The starting design was a 64-residue minibinder, two helices joined by a loop, modelled against an N-acetyltransferase domain-containing protein.

Target sequence: MITIKGDYELDDDRTRVDTDVVWDFMATEAYWARWRERSDVEAQLAAAWRIVGVYEKSSGRMVGYARAISDGVSLAYLADVFVLGSARGNGLGKALVHEMIENGSGAKMRWMLHTSDAHGLYAQFGFGAPDSTYLERPSQR

Starting binder: GFTPAEQAELERLQEEEKENIEFMEPGDPDGRATEEEYEEYVERRMAEVLAEFIAKVAARRAAQ

The two are predicted to dock like this:
Amino acid sequence: MITIKGDYELDDDRTRVDTDVVWDFMATEAYWARWRERSDVEAQLAAAWRIVGVYEKSSGRMVGYARAISDGVSLAYLADVFVLGSARGNGLGKALVHEMIENGSGAKMRWMLHTSDAHGLYAQFGFGAPDSTYLERPSQR
Amino acid sequence: GFTPAEQAELERLQEEEKENIEFMEPGDPDGRATEEEYEEYVERRMAEVLAEFIAKVAARRAAQ
Repeated sequence: MITIKGDYELDDDRTRVDTDVVWDFMATEAYWARWRERSDVEAQLAAAWRIVGVYEKSSGRMVGYARAISDGVSLAYLADVFVLGSARGNGLGKALVHEMIENGSGAKMRWMLHTSDAHGLYAQFGFGAPDSTYLERPSQR
Repeated sequence: GFTPAEQAELERLQEEEKENIEFMEPGDPDGRATEEEYEEYVERRMAEVLAEFIAKVAARRAAQ
């Protein structure tokens, strides 16, 4: 499924994903992902329920990425959202999140994520603090 | 310095870059990175925006 945003297109066809672009960002810029090996990133790409890539229309070059973990039925977790510096200034961050959450078969599911300071941005997509029935077990890493 | 119009343009670019950075963090399932790591990344990206804008304005003024 392709959505046009100016000189870019958002596409959830995972065969278009440039694994080297994703790995390069995770290994060098993604301060939250420094613990991952390339094989971890490859396993995550293989297991993902949906991947939305952002591609420059003129060249086909991948410039953005978002990944979702889900069983496709009741809930999904939004992970690893990025837009490369070369594509900044084009509204792609918001477009990418909109495409993942609101445009596709996940639109009616419960969505979850972690953020340190983007609560206001994600509230635009209907995110709020979880109620008191939410529990999590911290990572043992 | 910057004209009022240039300052407004810079602020728009800075706001959009901050938005892009803020959307990135949903992918930390092992807990969050340190606040220092986040702040250093933000500082680097914002410095890039400013440097690019300074160069853009300089090129624009040289062409007038």

The binder's first helix lay along the target's R88–G93 stretch and reached its L121 and Y122. The loop rested against target Y31 and W32, and the second helix ran back past target E29 to R88. All structures and effects described here were computed, not measured, with each outcome resting on how a predicted interface was rated.

## Trial 1: M24→Y

Taken alone, M24→Y was predicted to bind less tightly than the starting design, the current lead. The methionine had nestled among target F25, W32, V81 and F82, and the variant could not be placed reliably. A rigid ring with a polar tip may fit this hydrophobic cluster poorly.

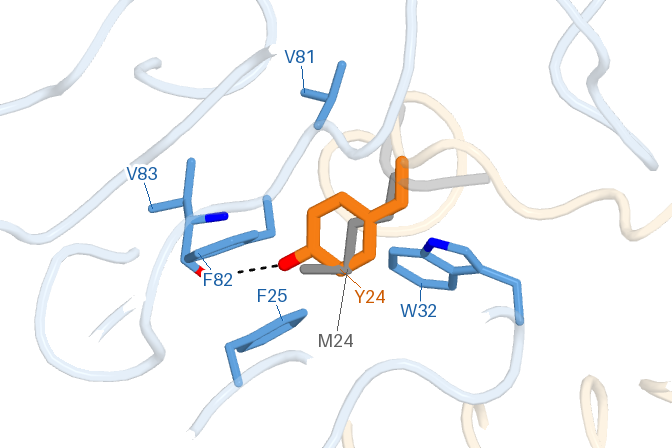
M24→Y, with the old side chain in gray, the new one in orange, and target F25, W32, V81, F82 and V83 in blue. Only one of the repeated predictions is pictured each time, with dashes for its possible hydrogen bonds; the description keeps to bonds found in a majority of the models.

## Trial 2: D30→I

The D30→I variant was about level with the lead in predicted binding and was set aside. This loop position traded a hydrogen bond with target S139 for packing against W35 and R141, while binder E22 lost touch with target L121. The gains and losses may have cancelled.

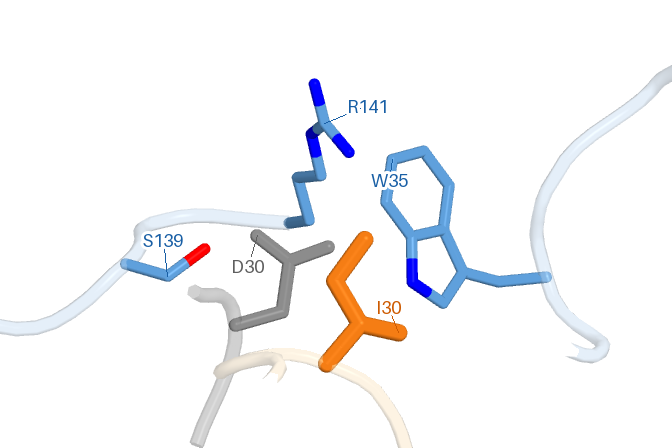
D30→I with target W35, S139 and R141.

## Trial 3: E48→Q

Adding E48→Q was expected to weaken binding. From the second helix, the glutamate had formed a salt bridge with target R88, and the variant had no dependable binding mode. Glutamine is similar in size but neutral, which suggests that the charge mattered.

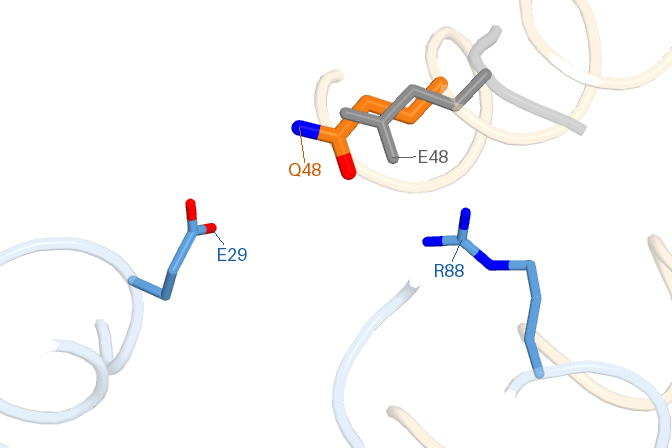
E48→Q with target E29 and R88.

## Trial 4: E16→Y

On its own, E16→Y lowered predicted affinity. This first-helix glutamate had hydrogen-bonded to the backbone of target N90 and G91. The tyrosine variant's placement was uncertain, but a bulky ring probably cannot engage a glycine-rich loop as a carboxylate does.

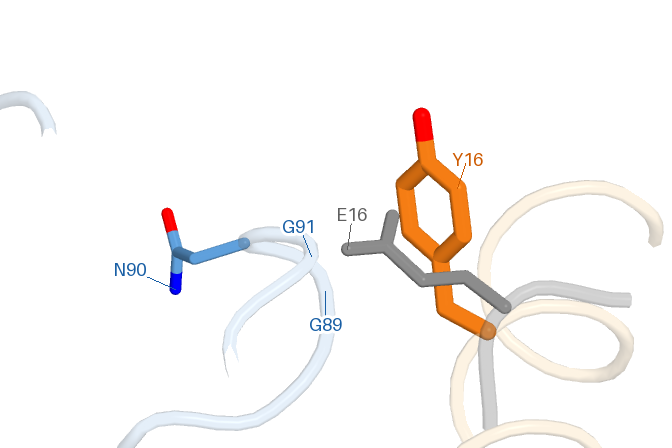
E16→Y with target G89, N90 and G91.

## Trial 5: E48→F

The E48→F variant was modelled as a weaker binder than the lead. No trustworthy complex emerged once the acid that paired with target R88 was gone. Aromatic rings can stack on arginine, but phenylalanine, like glutamine, apparently could not replace the salt bridge.

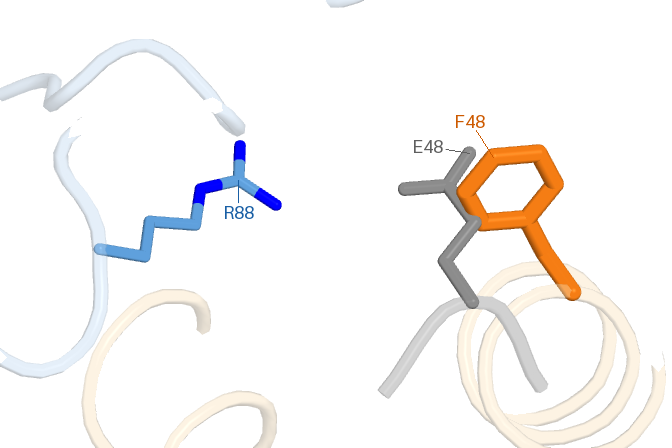
E48→F with target R88.

## Trial 6: E22→I

Introducing E22→I was predicted to loosen binding. Near the end of the first helix, the glutamate had leaned on target L121, close to the like-charged D117. Removing a repulsion might seem helpful, yet the variant's position became unreliable, and the contacts do not show why.

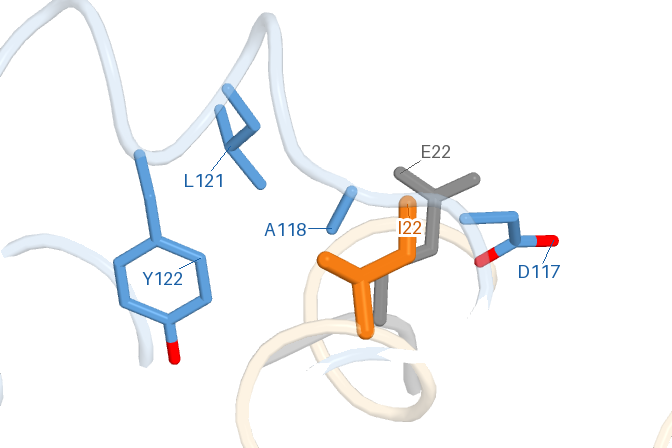
E22→I with target D117, A118, L121 and Y122.

## Trial 7: E52→A

By itself, E52→A gave weaker computed binding than the lead. This second-helix glutamate had been another salt-bridge partner of target R88, and without it no clear arrangement emerged. The acids around that arginine may work as a group.

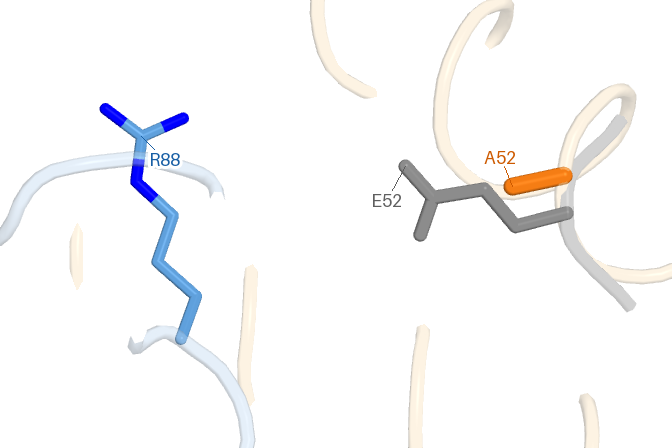
E52→A with target R88.

## Trial 8: E22→P

The E22→P variant was predicted to be a far weaker binder. It removed the side chain that had touched target L121 and yielded no credible complex. Proline lacks a backbone amide hydrogen and may have distorted the helix, which would explain why it fared worse than isoleucine.

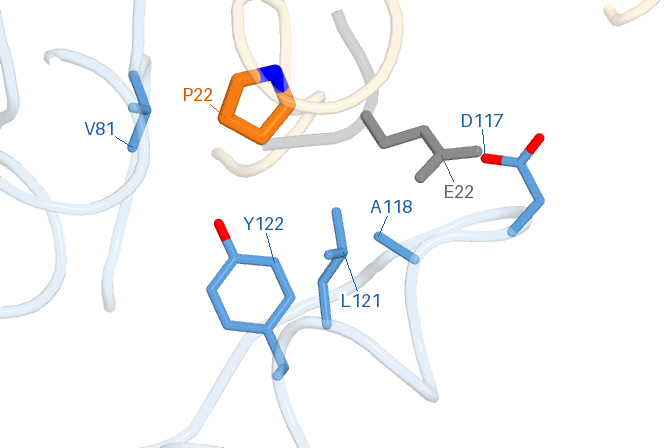
E22→P laid onto the earlier design's pose, with target V81, D117, A118, L121 and Y122.

## Trial 9: K18→N

Adding K18→N made little difference to expected binding, so the starting design remained the lead. The first-helix lysine had only grazed target D117, and asparagine found no lasting partner. Binder D30 lost its hydrogen bond to target S139, apparently at little cost.

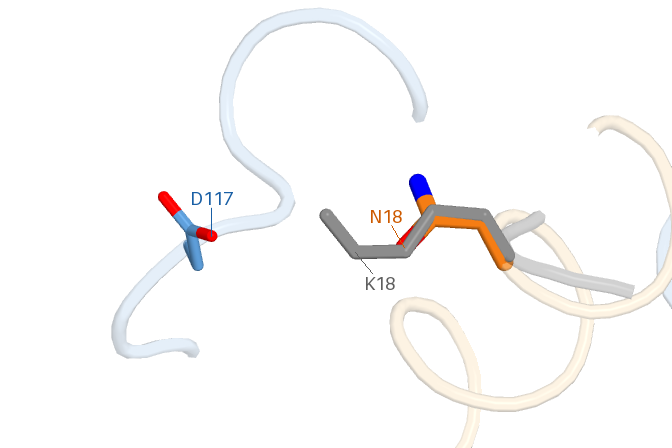
K18→N with target D117.

## Trial 10: F23→A

Taken alone, F23→A was predicted to bind more tightly, and it became the current lead. The first-helix phenylalanine had contacted target G93, K94, V97, L121, Y122 and F125. Alanine kept only the G93 contact and the backbone hydrogen bond to Y122. Binder E22 gained a hydrogen bond to the backbone of target L121, while binder Y38 lost one to target D117. The ring may have crowded the site, since many contacts need not mean a good fit.

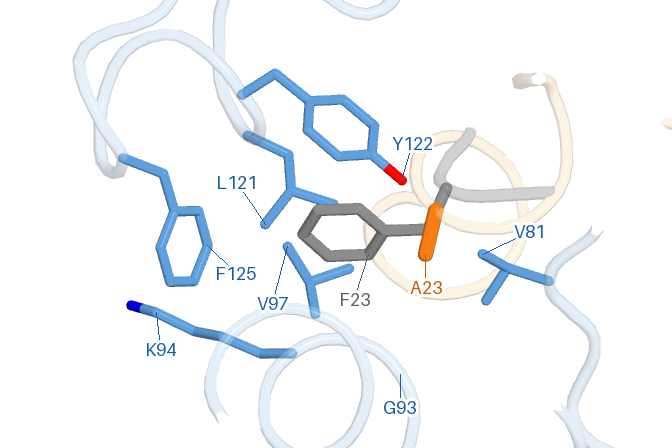
F23→A with target G93, K94, V97, L121, Y122 and F125.

## Trial 11: M24→L

The M24→L variant was a weaker predicted binder than the new lead. Leucine still touched target F25, W32 and F82 but missed V81, and contacts elsewhere with target Y31, V83 and T115 disappeared. Together with the tyrosine result, this suggests that the pocket suits methionine's slender, flexible chain.

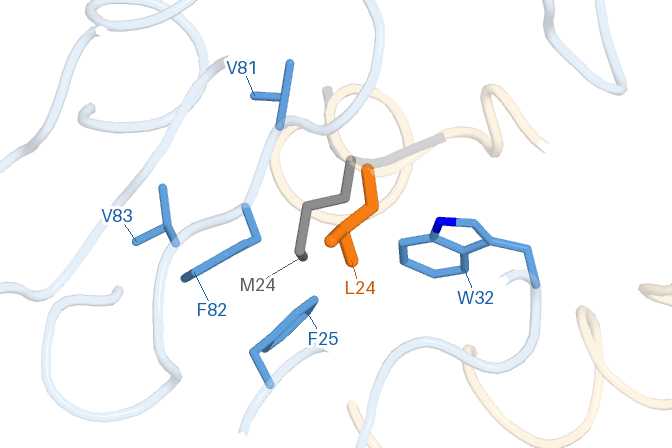
M24→L with target F25, W32, V81, F82 and V83.

## Trial 12: E17→M

Introducing E17→M was expected to weaken binding greatly. From the first helix, the glutamate had both lain against target R88 and formed a salt bridge with it. The variant could not be positioned with confidence, which again points to charge pairing at this arginine.

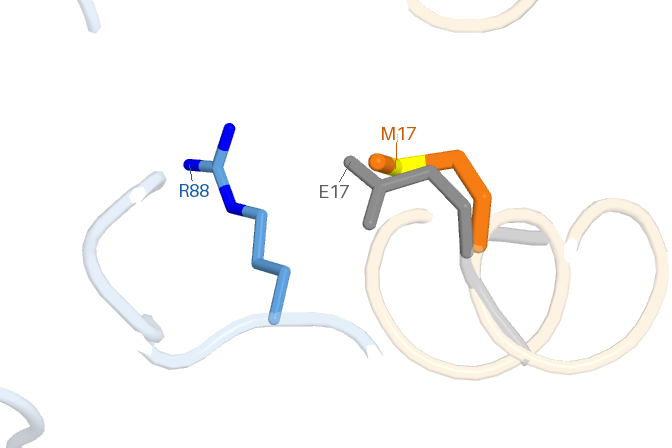
E17→M with target R88.

## Trial 13: L13→M

On its own, L13→M left predicted affinity about the same and was not kept. The first-helix leucine had merely brushed target G89, and methionine made no consistent contact, as might be expected at the rim. Elsewhere, binder E52 gained packing against target R88, and binder P26 lost it against target L78.

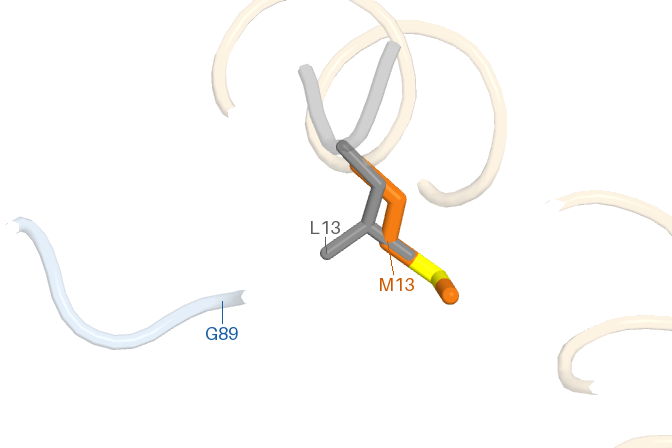
L13→M with target G89.

## Trial 14: V49→A

The V49→A variant roughly matched the lead in modelled binding and was not adopted. Both side chains reached target R88 from the second helix, so valine's extra bulk seemed dispensable. Binder R44 replaced R45 in a salt bridge with target E29, while hydrogen bonds to target E29 and G89 were lost.

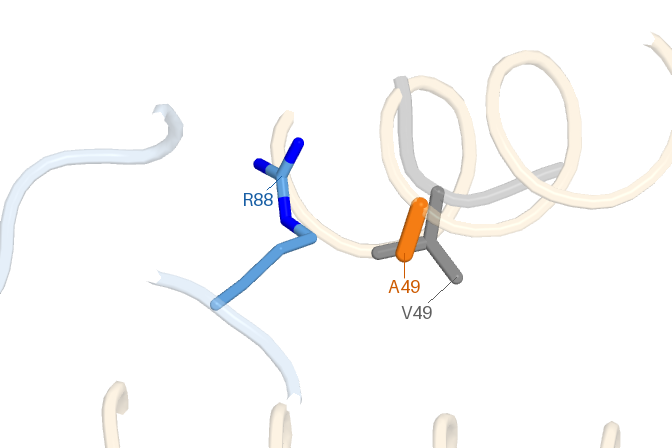
V49→A with target R88.

## Trial 15: A33→M

Adding A33→M was predicted to change binding little, and the lead stayed. Like alanine, methionine at this loop position rested on target Y31 and W32, finding no new partner. Binder Y38 lost contact with target Y31, and binder R45 with target E29 and V83, without an evident penalty.

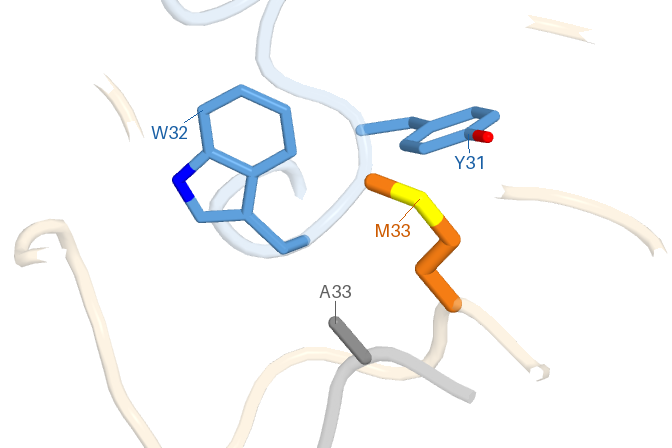
A33→M with target Y31 and W32.

## Trial 16: E16→D

As a single mutation to the lead, E16→D tightened predicted binding and was carried forward with F23→A. Glutamate had packed against target G89, N90 and G91 and hydrogen-bonded to their backbone. Aspartate kept the bonds to G89 and G91 and the packing on G89, while binder P26 left target L78. The contacts alone do not explain the gain, though a shorter acid may give up less freedom on binding.

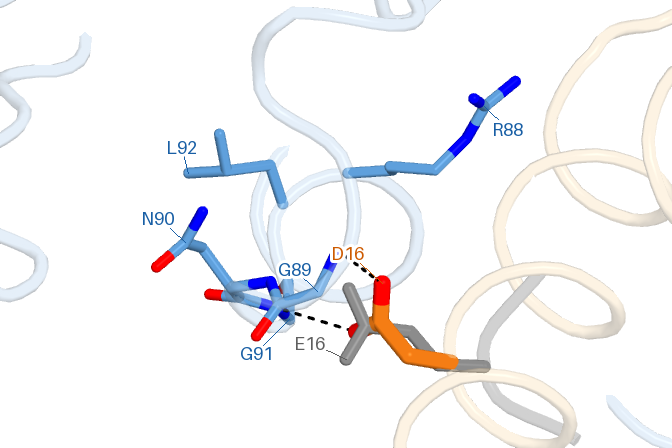
E16→D with target R88, G89, N90, G91 and L92.

## Trial 17: V42→A

The V42→A variant was a stronger predicted binder and became the current lead. Neither residue at this second-helix position held a contact with the target, so the effect was probably indirect, perhaps letting the loop settle differently. Binder E25 and G27 gained backbone hydrogen bonds to target Y31 and D80, respectively, and binder D28 gained a salt bridge with target R36. Some contacts with target L121, S139 and R141 were lost.

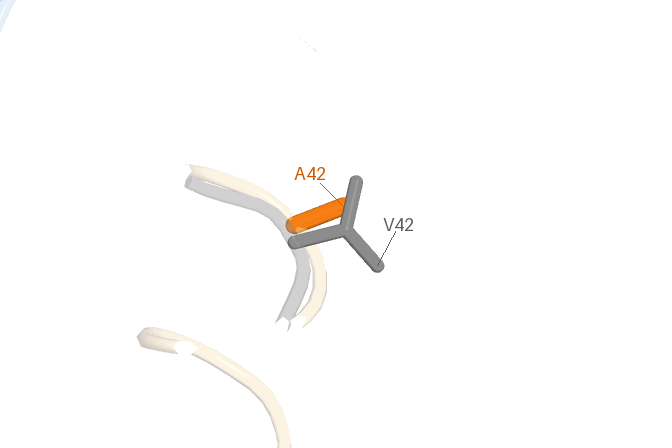
V42→A, with no target residue close enough to be drawn.

## Trial 18: D16→V

Introducing D16→V was expected to weaken binding, so aspartate stayed. Valine still touched target G89 but could not make aspartate's hydrogen bonds to the G89–G91 backbone. Binder R12 and R45 also lost their links to target G89 and E29, respectively. As with tyrosine, the missing carboxylate was the likely cause.

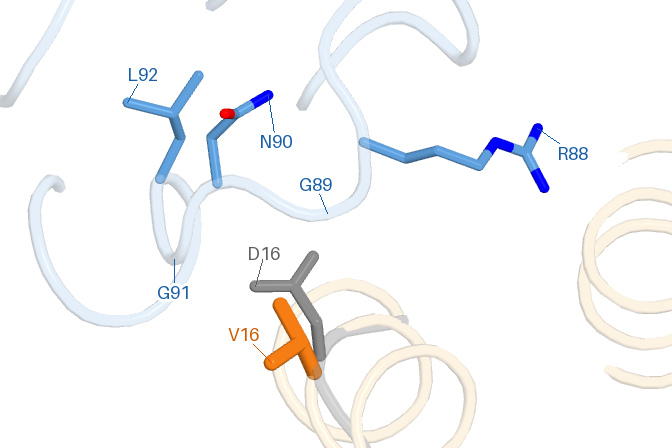
D16→V with target R88, G89, N90, G91 and L92.

## What the target wants

The best design carried F23→A, E16→D and V42→A. Its predicted binding was far better than that of the start, and its interface was modelled with confidence.

Final binder: GFTPAEQAELERLQEDEKENIEAMEPGDPDGRATEEEYEEYAERRMAEVLAEFIAKVAARRAAQ

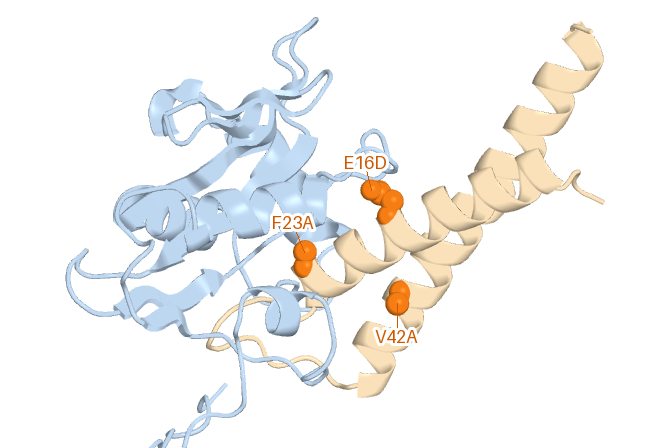
The final complex, with the target in pale blue, the binder in pale orange and the side chains that differ from the start as orange spheres.

The predictions favored acids at binder positions 17, 48 and 52, surrounding target R88, and another at position 16 to hydrogen-bond with the target's G89–G91 backbone, where aspartate did best. They preferred methionine to leucine or tyrosine at binder position 24, against target W32, V81 and F82. Alanine did better than the larger original residue both at position 23, facing target G93, and at position 42, away from direct contact.

Binder positions 13, 18, 30, 33 and 49 each tolerated the one mutation tried, without benefit. The predictions argued against removing any of the acids that hold the target's R88–G91 loop, and against replacing binder E22 with isoleucine or, especially, proline.